Mutating a minibinder against a group 1 glycosyl transferase

The target was a group 1 family glycosyl transferase from Gammaproteobacteria, possibly a single domain of it. All structures and outcomes described here were predicted by a model, and none was measured.

Target sequence: MKTVLIYLPNLNCGGAESVTVRLANYLAGSGYSVKLITSIGGGPLEEILDSRIEYLCLDLKNQWQTILKMPSVIKRIEPDVIFTTMKESCFIMIVAKYIACSNARMVIREANTVSLQLKEENKITQRVKNYLIAMSYRFADKIIALSDEIKVDLVSSFHLSKEIDVIPNPIGFDKMEKAIMSPLGHDALRDNSTLKLVTVARFYPQKNHIFMVNALASYIKKNPNVKWFLVGDGPLKNEIQERIEFLGISKNIVFLGFQKNPLAIVNACDVFVLPSLYEGFSNALLEAAALNKKILVSDAQTTSVAFLKKLNIGSCYVNDDIDDFCIKLESEACSIGDPGVSSRMRREYSEEAVFGSYSKAMFE

Starting design: DDDYYYDDDEDDDDDNGDDFYDDGSEDGERRRRRRRENNRFFLLALLAMAISPRTGLSPEDKAFLLVQAPIFYRLLQLE

Co-folded model of the target and the binder:
Amino acid sequence: MKTVLIYLPNLNCGGAESVTVRLANYLAGSGYSVKLITSIGGGPLEEILDSRIEYLCLDLKNQWQTILKMPSVIKRIEPDVIFTTMKESCFIMIVAKYIACSNARMVIREANTVSLQLKEENKITQRVKNYLIAMSYRFADKIIALSDEIKVDLVSSFHLSKEIDVIPNPIGFDKMEKAIMSPLGHDALRDNSTLKLVTVARFYPQKNHIFMVNALASYIKKNPNVKWFLVGDGPLKNEIQERIEFLGISKNIVFLGFQKNPLAIVNACDVFVLPSLYEGFSNALLEAAALNKKILVSDAQTTSVAFLKKLNIGSCYVNDDIDDFCIKLESEACSIGDPGVSSRMRREYSEEAVFGSYSKAMFE
Amino acid sequence: DDDYYYDDDEDDDDDNGDDFYDDGSEDGERRRRRRRENNRFFLLALLAMAISPRTGLSPEDKAFLLVQAPIFYRLLQLE
């Protein structure tokens, strides 16, 4: 029986943590010995851990202290494979494996276009640190990139020549079918006479909500019967709200806050809009496509554009171009959809297909 | 139990969101201290790998690490 050690800093409900816990459950159900180690805490995802998984929290105050404890954990467990994701966790576990003198296969997962993340970092020390972290991926045995664009970025910008497998995030189709039956908490979501736009994203500068506010103000002049539902929260909330008020479009905007289950909301809306300046791999976009939604993204999102072209769905507007946004939104909203998209996606994006590919990357 | 929110934070680091708005406040000061501590751990990790007796680390890999650690140390002094 092969043993896999999986590391996360905690078990909070983030995208990386969720995919990793679901992968751990798949591996445990496939006959592997799974050891899940966290450093700074657990979290809500403990509730869905398969009972066959051995879980241990190191109870550290700072994730970086993991370097001090993890080598002895690795020596004790003697895993065949070590798996982790997120850049600081990847670096920490690479170092811990080397200090432990372990022969484990080091498998790491990169979900971001790292060179674009570096451009958004204002602190030179953090930019250099993050560059060096990405360069350290050369010490891993296998890298899983969520898209071809991420793979190209790792090869071209960080000179990585290691085996890089492209494996997308999975969709839990059975869970999605159940989740869309949840009651809608806002009457405007049931109004079929308005064009309903939805964005699911944290309120960070990367997600470009301010552009969307400005573009929507222009769109409303000719198309006043529209509402934009914002799912999420973040540090820019006040700035976004002030801009909405300044432009006088508060009636067309609905803040829904953080939602544990955004899928029912997305399903109730007409067009999923993602104005991001860049995306490594958007889970919200993947889910919107699986719900057969109409989709509008910025052409700056090269990974998202490639994904939409592969599925032959959605529309892309010229980044930060309000006039093109309005043209493409109207065209997408009026388009005839393709109801077969979700069925076609099941073959490539199911948990069985995706986690089967992870297992091959880990053990073959 | 099946209704966990799958937000799009795959793009986010596990703790770097604090740097988007450094406004000089007391919360900003706490974030700066944490960042300095993390950077010191990062530097120590580079050095630990560079001096490791592990036989699988090539001479080129050790040279790479031995160059990067002093460079990063100098950058920390500028901050």
């Amino acid at each position: 029986m092969k043993t896999v050690l999986i590391y996360l800093p905690n078990l909070n409900c983030g995208g990386a943590e969720s995919v990793t816990v679901r992968l751990a459950n798949y591996l445990a159900g496939s006959g592997y010995s799974v050891k899940l180690i966290t450093s700074i805490g657990g979290g809500p995802l403990e509730e869905i851990l398969d009972s066959r998984i051995e879980y241990l929290c190191l109870d550290l105050k700072n994730q970086w202290q993991t370097i001090l404890k993890m080598p002895s954990v690795i020596k004790r467990i003697e895993p065949d494979v070590i798996f982790t994701t997120m850049k600081e966790s990847c670096f920490i576990m690479i170092v811990a494996k080397y200090i432990a003198c372990s022969n484990a296969r080091m498998v790491i997962r990169e979900a971001n276009t790292v060179s674009l993340q570096l451009k958004e970092e204002n602190k030179i020390t953090q930019r250099v640190k993050n560059y060096l972290i990405a360069m350290s991926y050369r010490f891993a045995d296998k890298i899983i990139a969520l898209s071809d664009e991420i793979k190209v970025d790792l090869v071209s910008s960080f000179h990585l020549s290691k085996e890089i497998d492209v494996i997308p995030n999975p969709i839990g189709f059975d869970k999605m079918e159940k989740a869309i039956m949840s009651p809608l908490g806002h009457d405007a979501l049931r109004d079929n006479s308005t064009l309903k736009l939805v964005t699911v994203a944290r309120f960070y500068p990367q997600k470009n909500h301010i552009f969307m506010v400005n573009a929507l103000a222009s769109y409303i002049k000719k198309n006043p019967n529209v509402k934009w539902f914002l799912v999420g929260d973040g540090p820019l909330k006040n700035e976004i709200q002030e801009r909405i008020e300044f432009l006088g479009i508060s009636k067309n905007i609905v803040f829904l806050g953080f939602q544990k289950n955004p899928l029912a909301i997305v399903n109730a809306c007409d067009v999923f809009v993602l104005p991001s300046l860049y995306e490594g791999f958007s889970n919200a976009l993947l889910e919107a496509a699986a719900l057969n939604k109409k989709i509008l993204v910025s052409d700056a999102q090269t990974t998202s554009v490639a994904f939409l072209k592969k599925l032959n769905i959605g529309s892309c507007y010229v980044n930060d171009d309000i006039d093109d946004f309005c043209i493409k939104l109207e065209s997408e909203a009026c388009s005839i959809g393709d109801p077969g998209v979700s069925s076609r996606m099941r073959r490539e994006y199911s948990e069985e297909a995706v986690f089967g590919s992870y297992s091959k990357a880990m053990f073959e | 139990d099946d209704d966990y929110y799958y937000d799009d934070d795959e793009d986010d680091d596990d703790d770097n969101g604090d740097d988007f708005y450094d406004d000089g406040s007391e919360d900003g000061e706490r974030r700066r201290r944490r960042r300095r501590e993390n950077n010191r751990f990062f530097l120590l990790a580079l050095l630990a790998m560079a001096i490791s007796p592990r036989t699988g680390l090539s001479p080129e890999d050790k040279a790479f690490l031995l160059v990067q650690a002093p460079i990063f140390y100098r950058l920390l002094q500028l901050e």

The 79-residue binder began with a long acidic loop that ran past target R109, R202 and K207. Two helices followed. From the first, F42, A45, L46 and M49 covered a largely hydrophobic target surface including W64, F91, V95 and Y98. The second lay along target V128, K129, L132, M135 and F139. Each trial was compared with the reference, the best design up to that point.

Trial 1. D3Y, in the acidic loop, left the score essentially unchanged. The aspartate had grazed target K175 and K260, and the tyrosine grazed only K260, so neither was much engaged. The mutation was not kept.

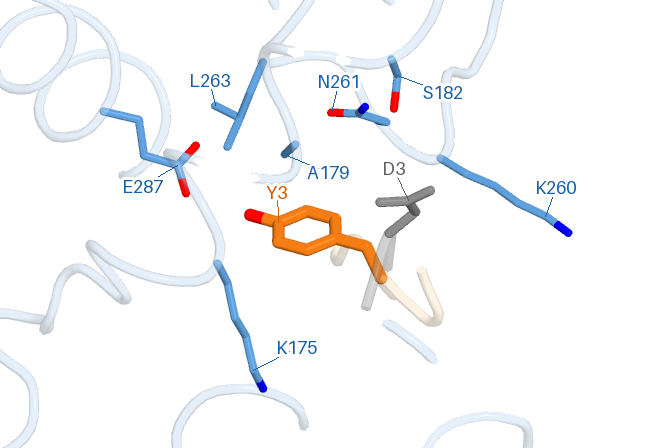
D3Y near target K175 and K260, with the old side chain in gray, the new one in orange and target residues in blue. In every panel, a dashed line is a polar contact in that particular model; the text counts only contacts that most of the models share.

Trial 2. R54Q, in the loop between the helices, scored level with the reference and was set aside. Arginine had rested against target Y98 and C101, whereas glutamine reached only C101. The longer, charged side chain seemed dispensable.

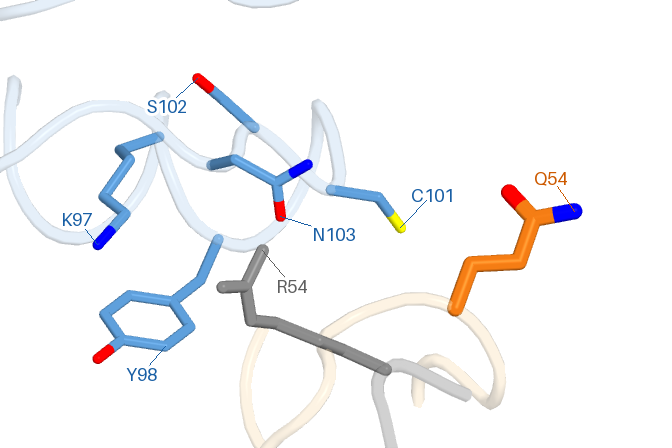
R54Q beside target Y98 and C101.

Trial 3. N16Y in the acidic loop and R34L in the first helix together made no appreciable difference to the score. The tyrosine replaced faint contacts to target E88 and N130 with a hydrogen bond to Q126, while position 34 still only brushed target N62. Elsewhere, binder D61 lost its salt bridge to target R138. Neither mutation was retained.

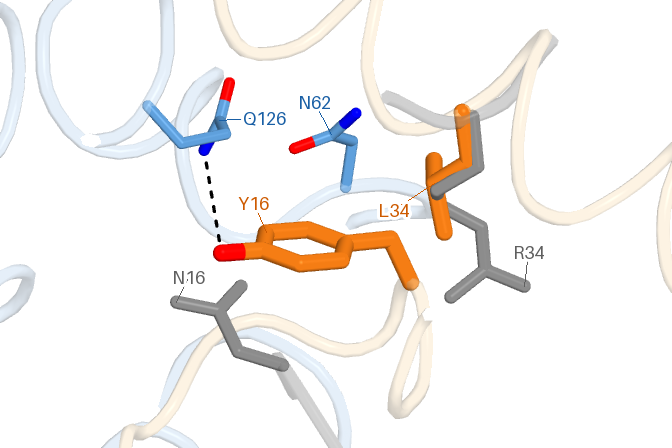
N16Y and R34L with target N62 and Q126, the old binder overlaid on the new pose.

Trial 4. F64W, in the binder's second helix, was predicted to stabilize the complex. Phenylalanine had leaned on target M135 alone, but tryptophan also reached L132, R138 and F139. Its larger ring probably covered this mostly nonpolar patch more fully. Binder Y4 and Y6 also gained packing contacts, and this design became the reference.

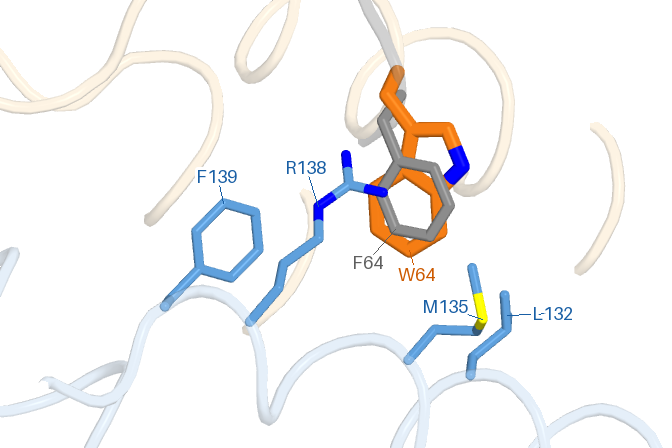
F64W among target L132, M135, R138 and F139.

Trial 5. R35Y with F42G, both in the first helix, was far inferior by the score and was dropped. Binder R35 had lain against target Q126, near the like charge of K123, while F42 had nestled among target W64, F91, K129, L132 and I133. The mutant could not be placed reliably on the target. Losing so well surrounded a ring for a helix-weakening glycine was the likelier cause, though neither mutation was tested alone.

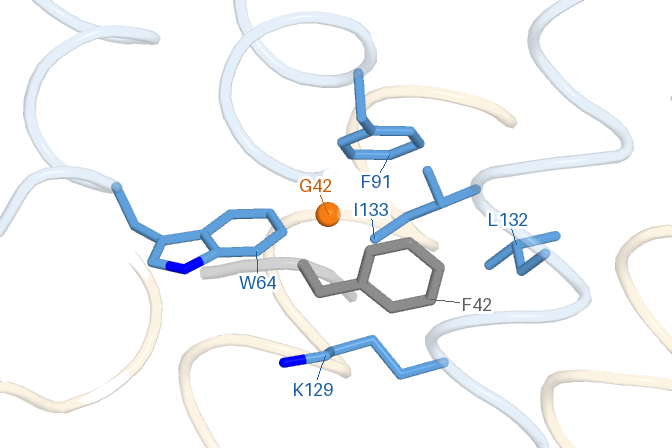
F42G amid target W64, F91, K129, L132 and I133.

Trial 6. With D9E, in the acidic loop, the score hardly moved, and the reference stood. Aspartate had formed a salt bridge with target R202, and the longer glutamate formed one with K207 instead, apparently an even trade.

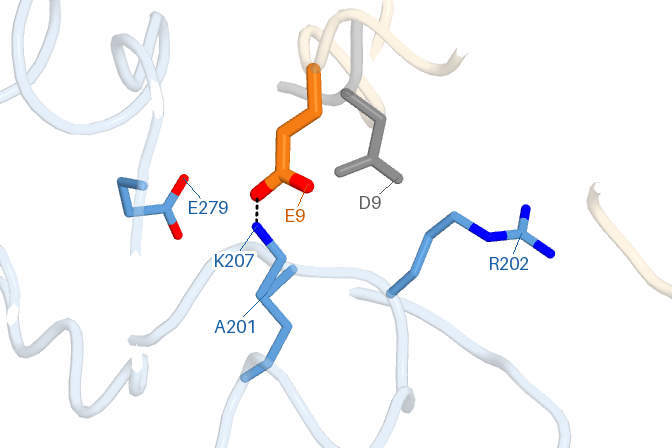
D9E near target R202, K207 and E279.

Trial 7. G56Q, between the helices, was neutral by the score and was not adopted. Glycine had no consistent partner, and glutamine merely skimmed target Y98, suggesting a position at the fringe of the interface.

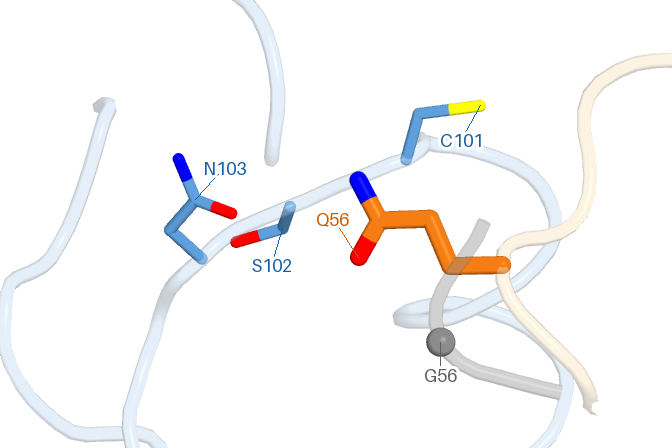
G56Q with target C101, S102 and N103.

Trial 8. F41N in the first helix and F72L in the second were together predicted to destabilize the complex greatly. Binder F41 had contacted target W64, Q65 and L68, of which asparagine kept only W64. Binder F72 had lain along target K129, whereas leucine just reached T125. Contacts in the acidic loop shifted too. The loss of either ring could have mattered, and both mutations were discarded.

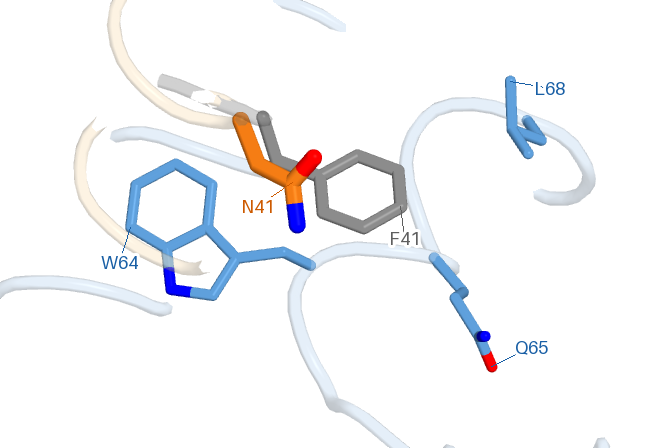
F41N beside target W64, Q65 and L68.

Trial 9. F72E alone was far inferior by the score and was rejected. The model found no dependable binding arrangement. A glutamate might seem a natural partner for target K129, but lysine also has a hydrocarbon stem, and the phenylalanine had probably been using that nonpolar surface.

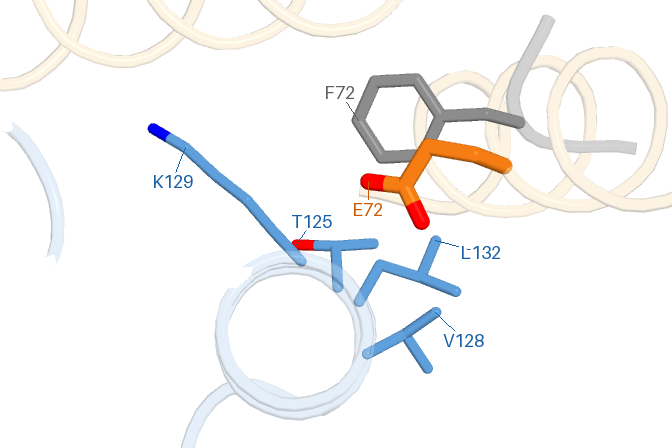
F72E with target T125, V128, K129 and L132.

Trial 10. A45G in the first helix, combined with R54N in the connecting loop, proved superior by the score. Alanine had sat against target F91 and V95, while glycine touched these and I67 only lightly. Position 54 grazed target C101 before and after. Binder L65 gained contact with target F139, and the acidic loop lost some contacts. The helices may have settled differently, but the contacts did not clearly explain the gain or single out either mutation. Both were carried into the new reference.

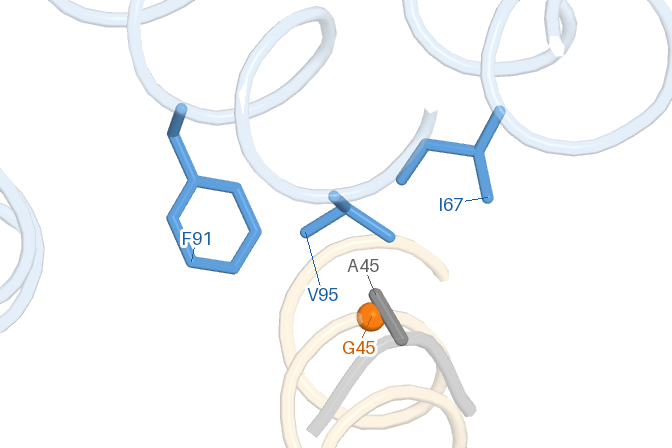
A45G facing target I67, F91 and V95.

Trial 11. For F72H, the prediction was a strongly destabilized complex, so phenylalanine stayed. Histidine kept the contact with target K129 but lost that with V128. Binder T55 also parted from target Y98, although the acidic loop gained contacts. Taken with F72E, this suggested that the site needed hydrophobicity, which a smaller, polar ring could not supply.

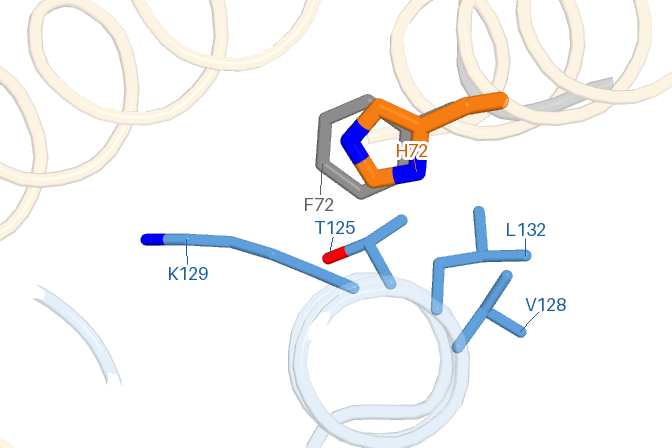
F72H alongside target V128 and K129.

Trial 12. D19E, in the acidic loop, roughly tied with the reference and was not kept. Glutamate still lay against target K123, but lost the salt bridge and approached the like charge of target E121. The lack of a penalty suggested that this ion pair contributed little.

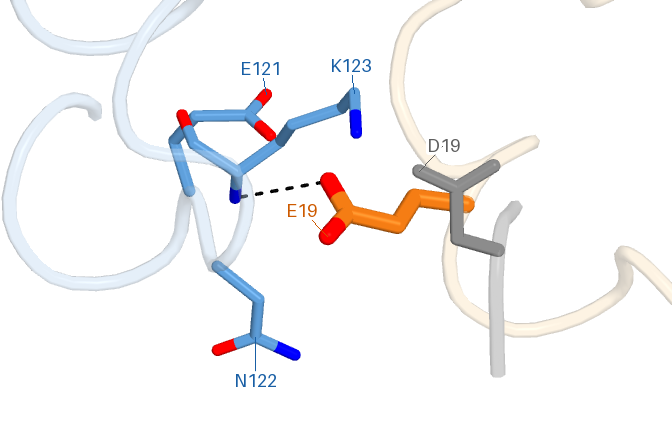
D19E near target E121, N122 and K123.

Trial 13. D9E, now made in the updated reference, again left the score about the same and was passed over. Here aspartate had no stable contact, and glutamate only brushed target G15, Q206 and K207, consistent with a loosely held stretch of loop.

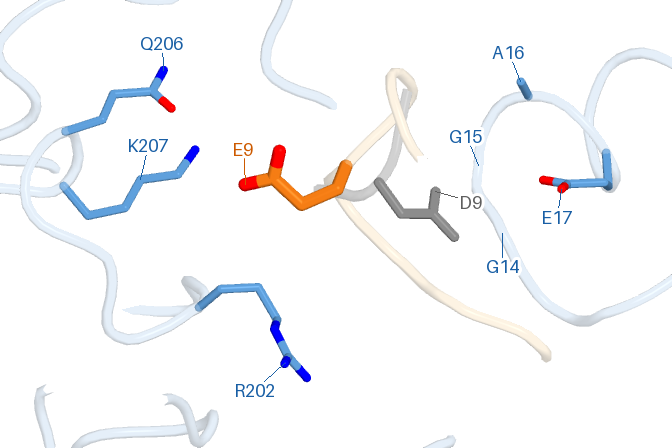
D9E with target G15, Q206 and K207.

Trial 14. D2P in the acidic loop with F41M in the first helix was neither superior nor inferior by the score. Proline made glancing contacts around target L45 and I48, where aspartate had no steady partner. Methionine held target W64 and L68 but let go of Q65, so a flexible hydrophobic side chain seemed able to replace the ring, at least in this pairing. Neither mutation was carried forward.

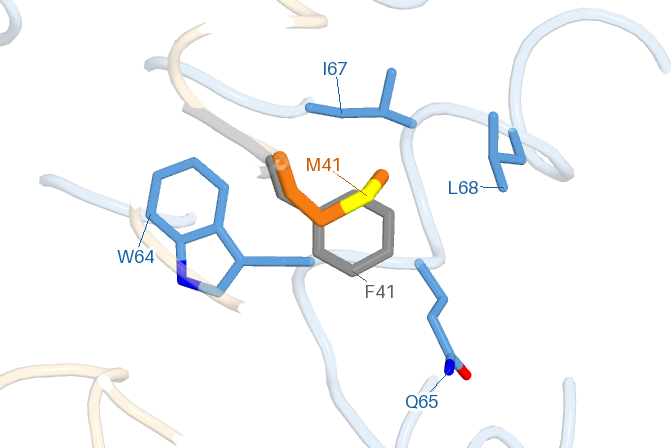
F41M beside target W64, Q65 and L68.

The best design came from trial 10 and carried A45G, R54N and F64W. It was far superior to the start by the score, and its interface was predicted with confidence.

Final design: DDDYYYDDDEDDDDDNGDDFYDDGSEDGERRRRRRRENNRFFLLGLLAMAISPNTGLSPEDKAWLLVQAPIFYRLLQLE

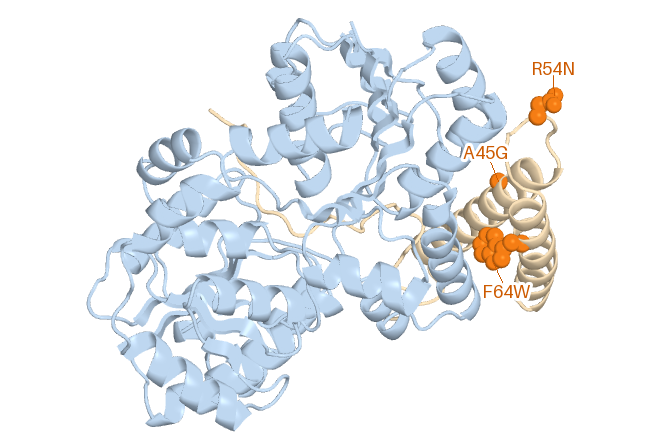
The final complex, with the target in pale blue, the binder in pale orange and side chains that differ from the start as orange spheres.

Against this target, the predictions favored broad hydrophobic packing by both helices. The clearest evidence was for tryptophan at binder position 64, against target L132, M135 and F139, and phenylalanine at 72, against target V128 and K129. Paired mutations suggested keeping a large nonpolar side chain at binder position 42 and phenylalanine or methionine at 41, both beside target W64. Binder G45 and N54 were favored as a pair, while M49 was well surrounded but never varied. The changes to avoid were polar or charged residues at 72 and, less certainly, small or polar ones at 41 and 42. Mutations in the acidic loop made little predicted difference, even when they rearranged salt bridges.